Designing a minibinder against an Actinoplanes DUF695 protein

The binder covers a patch of the DUF695 domain-containing protein from Actinoplanes where an acidic strand runs beside a helix and the loop leading into it. Together they offer backbone hydrogen bonds, charged side chains and nonpolar surface. All structures and binding effects here are computed, and none has been measured.

Target sequence: MTEQAVQIGLDLDGEGLPTSEQVAAVRRLERSIEAAIAADDTGELDGDEFGGGQVTLYLYGPDADRLLASVEQLVKDFPAADRWAELRYGDLDDPSALERRIQL

Starting binder sequence: EELVIEFVRNKRGIVLKIYDEEEGESIVFKLNEEDPEEVMSEFVEKLKNADKEVIEDVVEFLEIMAKTDDEYRVALEKFKELLKKL

The two are predicted to dock like this:
């Protein structure tokens, strides 16, 4: 089974670790993302990273384009200084897998 | 000395990364049960050189996350044990 990926990046316009309010907002976004990917059956949210004024959300599924489409509007609506997606069209250890970065 | 602190969560647990701009490398520390003594010693030494504000920010973040996540509650307890060695 080939596993593709989408990494959602959010710039919170800060330094270091997020505030309590920022954590709560990201957690709400994560719940919304989980609901959307379950409704469309596009994948799984399996990880996040906080630091450096940024958040990265790690999504996985069989089709990165469909996975991104299922959550794209939720990410665009999230109040952040900057938003982007990085897609990988193949397994993590496949050196020939195509990658894309999309500004949101 | 500028240290960048990142928390990564996934199926395997919670990992704390400390990026040291002077050395251009990350020190990765697992906040689960399986840290060997050598890793803990290296991490303690890095924390001794960190600004207290960085340490306080880490504790505050862990306390926020621990309110709703048992994995972060365990991670917070482990981090507090490490702080006793400073």
């Amino acid at each position: 089974m080939t596993e593709q990926a989408v990494q959602i990046g959010l710039d919170l316009d800060g330094e270091g670790l997020p505030t309590s309010e920022q954590v709560a907002a990201v957690r709400r976004l994560e719940r919304s993302i989980e609901a959307a990917i379950a409704a469309d059956d596009t994948g799984e949210l399996d990880g996040d990273e906080f630091g450096g004024g940024q958040v990265t959300l790690y999504l996985y599924g069989p089709d990165a384009d469909r996975l991104l489409a299922s959550v794209e509007q939720l990410v665009k609506d999230f109040p952040a200084a900057d938003r982007w997606a990085e897609l990988r069209y193949g397994d993590l250890d496949d050196p020939s897998a195509l990658e894309r970065r999309i500004q949101l | 000395e500028e240290l960048v602190i990142e928390f990564v969560r996934n199926k395997r647990g919670i990992v704390l990364k400390i990026y040291d701009e002077e050395e251009g490398e990350s020190i990765v520390f697992k906040l689960n049960e399986e840290d060997p003594e050598e890793v803990m010693s290296e991490f303690v030494e890095k924390l001794k050189n960190a600004d207290k504000e960085v340490i306080e920010d880490v504790v505050e973040f862990l306390e926020i996350m621990a309110k709703t996540d048992d994995e972060y509650r365990v991670a917070l307890e482990k981090f507090k044990e490490l702080l006793k060695k400073l």

The 86-residue binder begins with its first strand paired to the target's, F7 bonding to the backbone of target F50 and R9 to that of target D48. Its second helix lays F61, I64 and M65 against the target's loop and helix, while its K11 and D69 form salt bridges with target E44 and R27, respectively.

Each round mutates the working design, meaning the best binder so far, and is judged against it. Mutations always refer to the binder.

Round 1. Does F61I/D69L do anything to binding at all? Prediction: Yes, it weakens it greatly. In helix 2, F61 rests against target L17, P18, V23 and F50, while the loop residue D69 pairs with target R27. Isoleucine offers less nonpolar surface and leucine cannot form a salt bridge, so either could be responsible. The variant has no reliable docked position and is dropped.

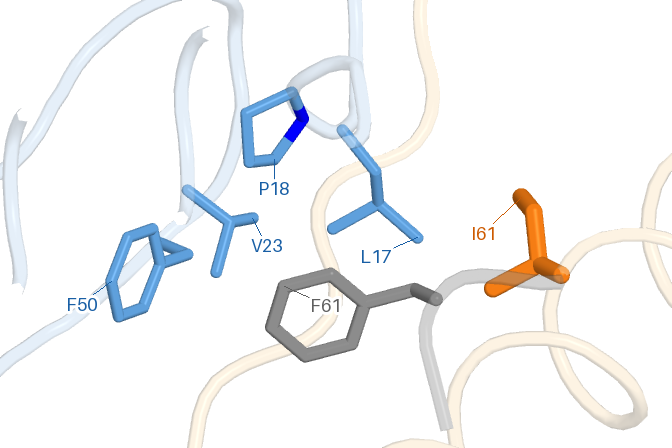
F61I, overlaid on the earlier design's pose, beside target L17, P18, V23 and F50, with the old side chain gray, the new one orange and target residues blue. The close-ups each come from a single predicted structure, whose polar contacts are dashed; a bond that most other predictions lack is treated as absent in the text.

Round 2. Would you expect E6P/D57Y to destabilise the complex? Prediction: No, stability likely stays the same. On strand 1, E6 sits near the like-charged target E49, and proline removes that charge and leans on E49. In helix 2, Y57 settles against target L17, which aspartate only grazed. However, binder F7 leaves L17 and binder I64 shifts onto it from target S20 and V23, so gains and losses may cancel. Neither mutation is kept.

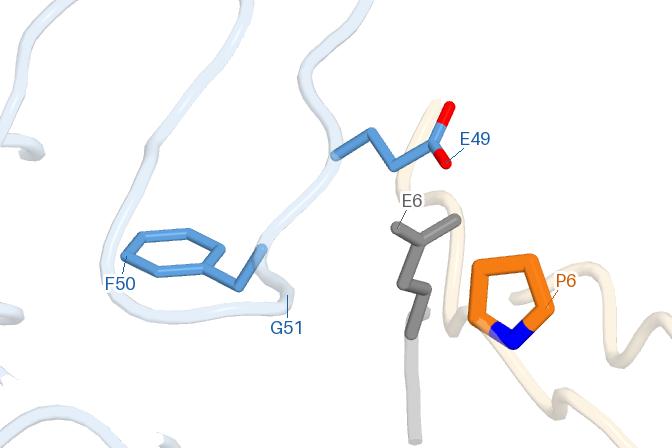
E6P with target E49, F50 and G51.

Round 3. Is binding impaired by R9Y/M65F? Prediction: Yes, impaired. Tyrosine ends the closeness of R9 to the positive target R27, but also removes a positive charge from beside the acidic strand. Phenylalanine puts a rigid ring where flexible M65 meets target V23. The variant's placement is too uncertain to separate these effects, and the starting design stays.

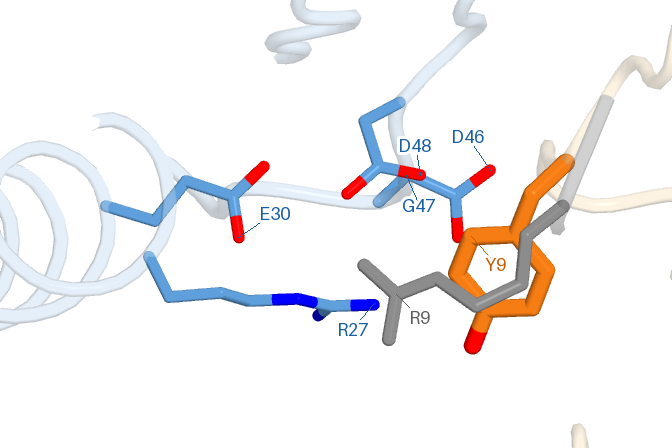
R9Y with target R27, E30, D46, G47 and D48.

Round 4. True or false: relative to the working design, K17R/T68S would favor binding. Prediction: False; binding would be essentially unaffected. Binder position 17, on strand 2, makes no lasting target contact as lysine or arginine. Position 68, in helix 2, only brushes target R27 as threonine or serine. These conservative swaps leave the interface much as it was and are not adopted.

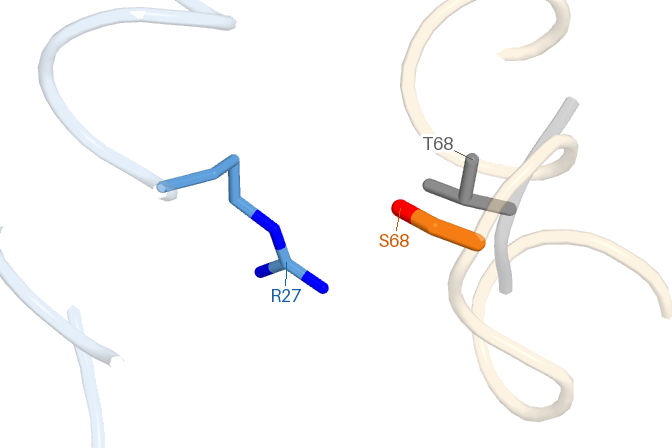
T68S beside target R27.

Round 5. For binding, is E6Q/F61K an improvement or a regression? Prediction: A regression. Glutamine removes the negative charge near target E49, but lysine brings a charge into the nonpolar patch that F61 covered. The cost of burying that charge is a plausible cause, though no dependable pose emerges to confirm it. The pair is discarded.

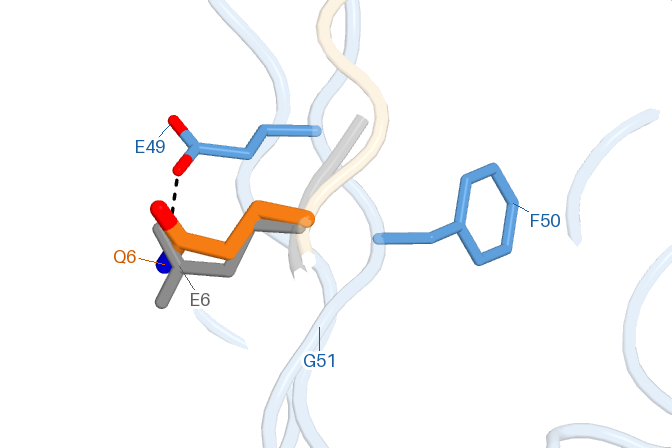
E6Q with target E49, F50 and G51.

Round 6. Does K11E/Y72K affect binding at all? Prediction: Yes, it weakens it. The loop residue K11 bridges to target E44 and lies against target D46, so glutamate would face acids where lysine complemented them. Y72, in helix 3, has only glancing contact with target R27 and D48. The charge reversal is the likelier culprit, but the variant cannot be placed with confidence. It is set aside.

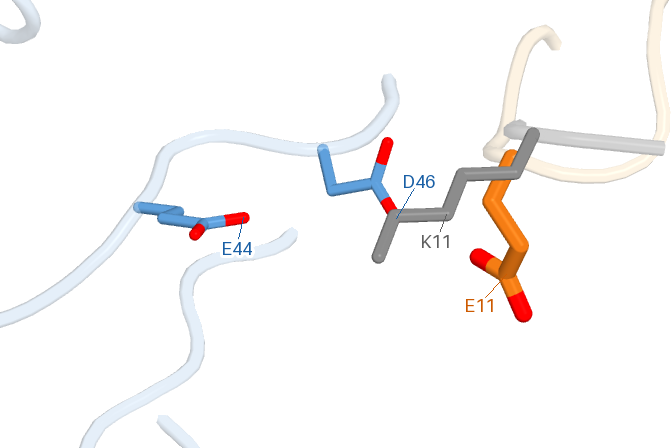
K11E with target E44 and D46.

Round 7. Would you expect F7A/E21K to destabilise the complex? Prediction: No, the complex is likely stabilised. Alanine gives up the ring's contact with target L17 but keeps the backbone bond to target F50. Binder E60 and I64 now meet L17, with I64 leaving target S20 and V23, and binder R9 gains a salt bridge to target E30. In a binder loop, K21 just reaches target E15, whereas glutamate had no steady contact. A resettled helix or a better charge match could explain the gain. This becomes the working design.

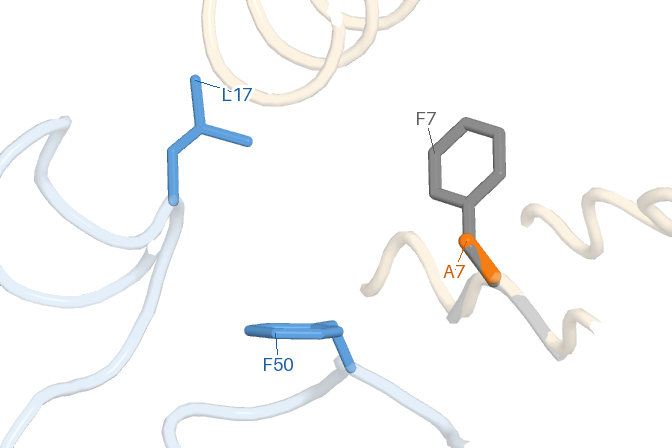
F7A with target L17 and F50.

Round 8. Is binding impaired by I64V/T68Y? Prediction: Yes, impaired. In helix 2, the shorter V64 touches target S20 instead of L17. T68 rested on target A24, and tyrosine keeps that contact, adds target V23 and hydrogen bonds to S20. These additions bring no net benefit, perhaps because isoleucine's cover of L17 matters more. The working design is unchanged.

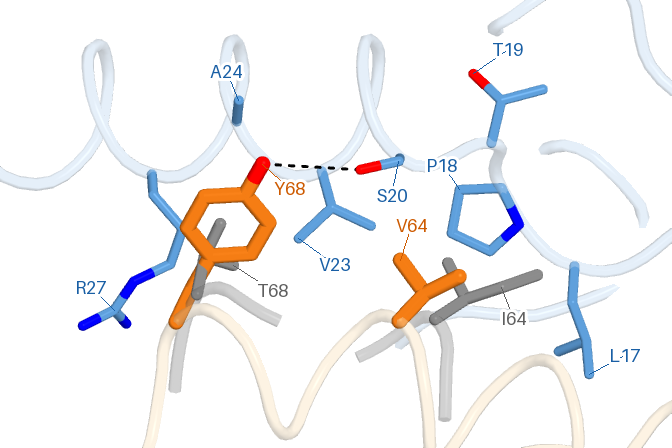
I64V/T68Y with target L17, P18, S20, V23, A24 and R27.

Round 9. True or false: I5V/M65F would favor binding. Prediction: False; it would strongly disfavor binding. I5, on strand 1, only skims the target, while M65 now lies against target V23 and F50. No credible pose is found. Both variants carrying M65F have lost ground, suggesting that the ring fits poorly, although neither tests it alone. The mutations are dropped.

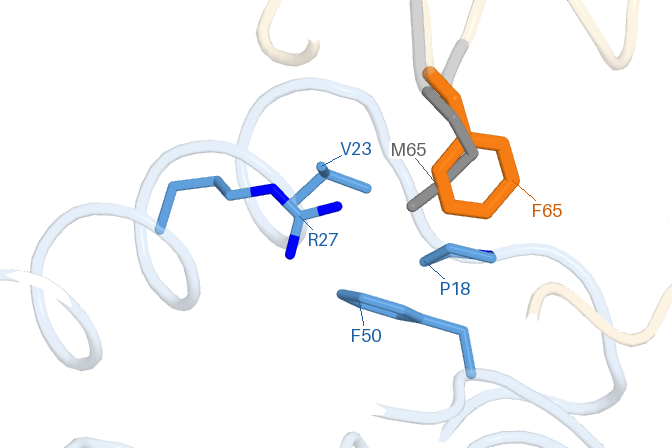
M65F with target P18, V23, R27 and F50.

Round 10. Is E60R/M65T an improvement or a regression for binding? Prediction: A large regression. Arginine reverses the charge of a helix 2 residue that rests on target L17. Threonine is shorter than methionine and less suited to a helix, so it may fall short of target V23 and F50. With the docking uncertain, these explanations remain tentative, and neither mutation is retained.

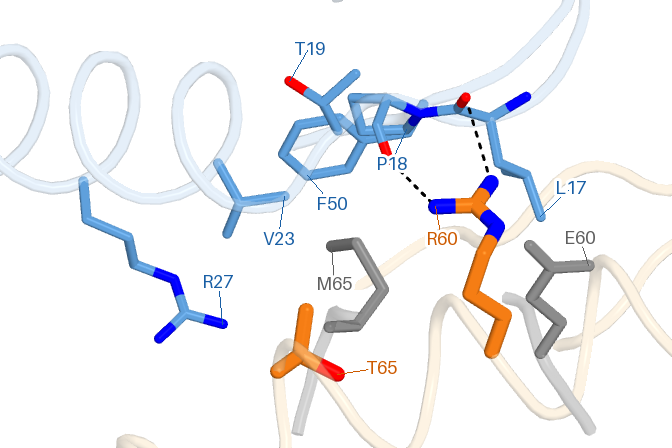
E60R/M65T with target L17, P18, V23, R27 and F50.

Round 11. Does A7L/V8T do anything to binding? Prediction: Yes, it strengthens it greatly. V8 already lay against target E49, and the similarly shaped threonine keeps that contact while adding a hydrogen bond. L7 preserves the backbone bond to target F50 and gains no new partner, though leucine may support the strand better than alanine. Binder R9 loses its bridge to target E30. The credit cannot be divided, and both mutations enter the working design.

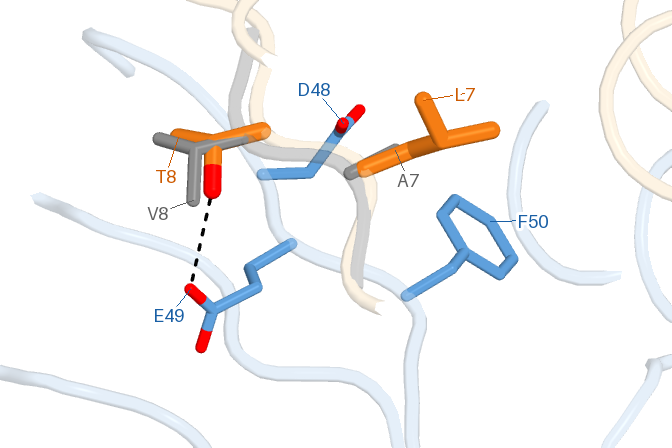
A7L/V8T with target D48, E49 and F50.

Round 12. Would you expect L7H/E60A to destabilise the complex? Prediction: Yes, likely by a wide margin. Histidine introduces a polar ring where the binder's strand pairs with target F50, and alanine trims away most of the side chain that touched target L17. Either might unsettle the interface, and the variant finds no convincing pose. It is not carried forward.

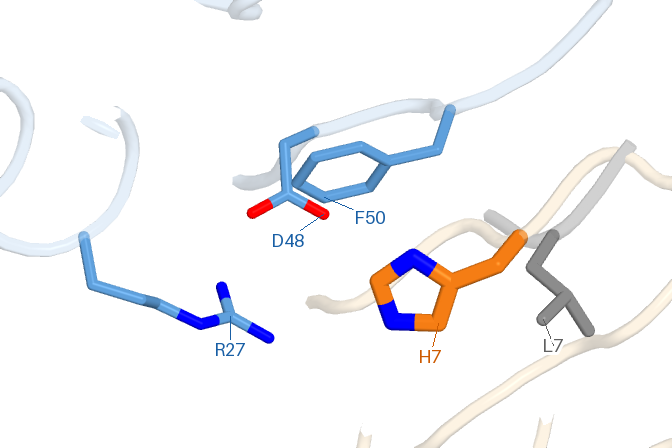
L7H with target R27, D48 and F50.

Round 13. Is binding impaired by E6T/M65Q? Prediction: No, it's preserved. T6 replaces the like-charge encounter with target E49 by a hydrogen bond, and also touches target G51. Q65 trades methionine's packing on target V23 and F50 for a hydrogen bond to target R27, while binder E60 and I64 lose target L17. A gain on the strand may be offsetting a loss on the helix. The working design stays.

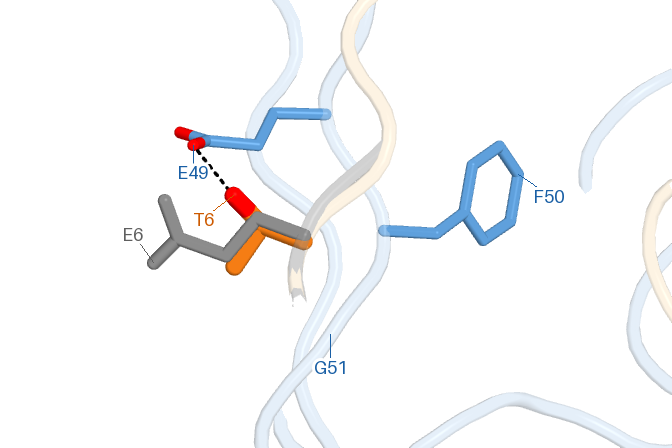
E6T with target E49, F50 and G51.

Round 14. True or false: I5L/I64Y would favor binding. Prediction: False; it would strongly disfavor binding. Leucine is a modest change at a strand position with little target contact. Tyrosine is much bulkier than I64, which sits against target L17, and may crowd that loop. This is only an inference, since the variant has no trustworthy pose. Both mutations are dropped.

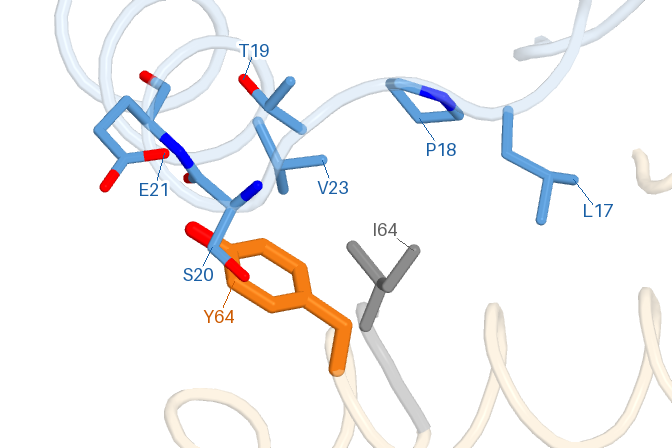
I64Y, overlaid on the earlier design's pose, with target L17, P18, S20 and V23.

Round 15. For binding, is L7S/I64A an improvement or a regression? Prediction: A large regression. S7 keeps the backbone bond to target F50, but A64 loses target L17 and scarcely reaches target P18, S20 and V23. Binder T8 also loses its hydrogen bond and packing with target E49, although binder R9 regains target E30. Shrinking both nonpolar side chains seems to loosen strand and helix together. The variant is discarded.

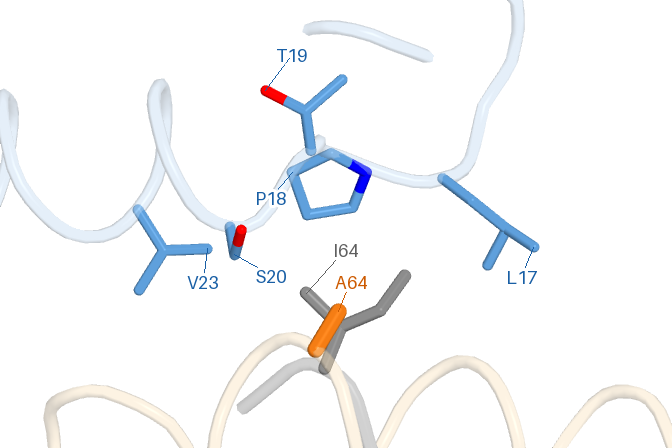
I64A with target L17, P18, T19, S20 and V23.

Round 16. Does I5W/E6Q affect binding at all? Prediction: Yes, it weakens it. Q6 removes the like charge and still lies against target E49, but forms no hydrogen bond to it. W5 reaches target L17, while binder I64 loses that contact and binder K67 loses a hydrogen bond to target S20. The large ring may be displacing helix 2. Neither mutation is kept.

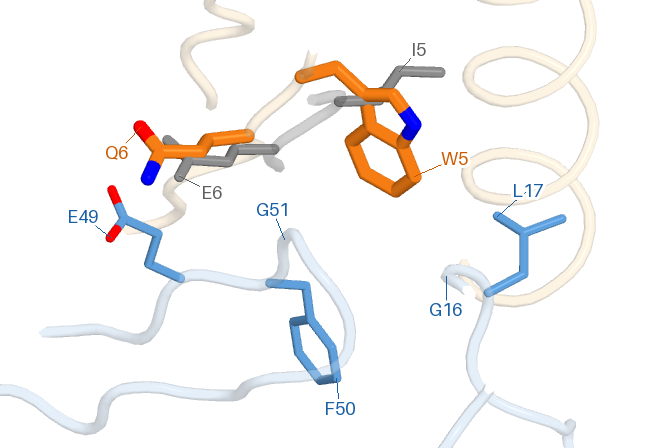
I5W/E6Q with target G16, L17, E49, F50 and G51.

Round 17. Would you expect E6T/V74P to destabilise the complex? Prediction: No, the complex is likely stabilised. T6 again hydrogen bonds to target E49 and touches target G51, this time with binder M65 intact. Binder R9 recovers its bridge to target E30, and binder I64 adds target P18, though binder K67 loses its bond to target S20. Position 74, in helix 3, has no persistent target contact as valine or proline. Threonine is thus the likelier contributor, but an indirect effect of proline cannot be excluded. Both mutations are kept.

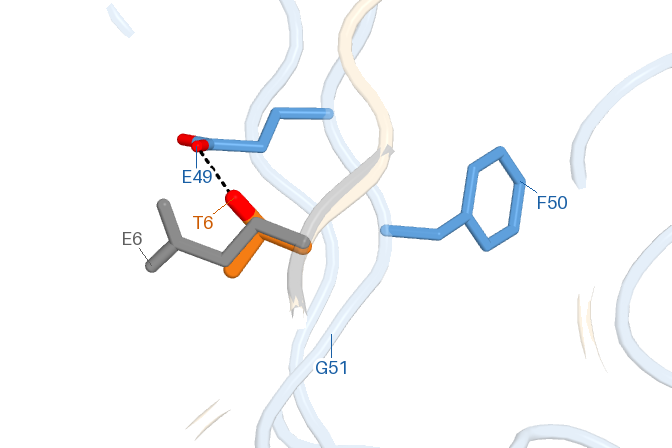
E6T with target E49, F50 and G51.

The round 17 design is the best overall, differing from the start by E6T/F7L/V8T/E21K/V74P. Its interface is modelled with confidence, and it is predicted to bind far better than the starting binder.

Final binder sequence: EELVITLTRNKRGIVLKIYDKEEGESIVFKLNEEDPEEVMSEFVEKLKNADKEVIEDVVEFLEIMAKTDDEYRPALEKFKELLKKL

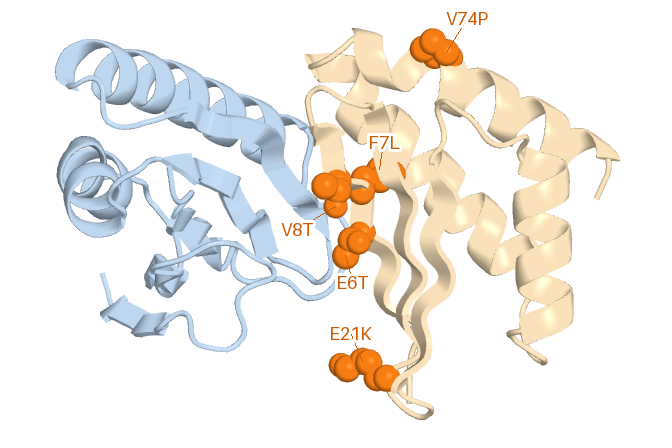
The whole final complex, with the target pale blue, the binder pale orange and side chains that differ from the start as orange spheres.

What does this target want from a binder? The predictions favor a strand that pairs with the backbone of target D48 and F50, with threonines at binder positions 6 and 8 to hydrogen bond to target E49. Between them, position 7 does best as leucine, and variants with histidine or serine there fare poorly. The favored charges complement the target's, with binder R9 meeting target E30 and D48, binder K11 meeting target E44, and binder D69 meeting target R27.

On helix 2, the predictions favor F61, I64 and M65 as a nonpolar cover for target L17, P18, V23 and F50, with binder E60 also resting on L17. Because mutations come in pairs, these preferences are inferred. With that caution, avoid losing the ring at 61, making 64 smaller or bulkier, placing phenylalanine or threonine at 65, or turning K11 into an acid.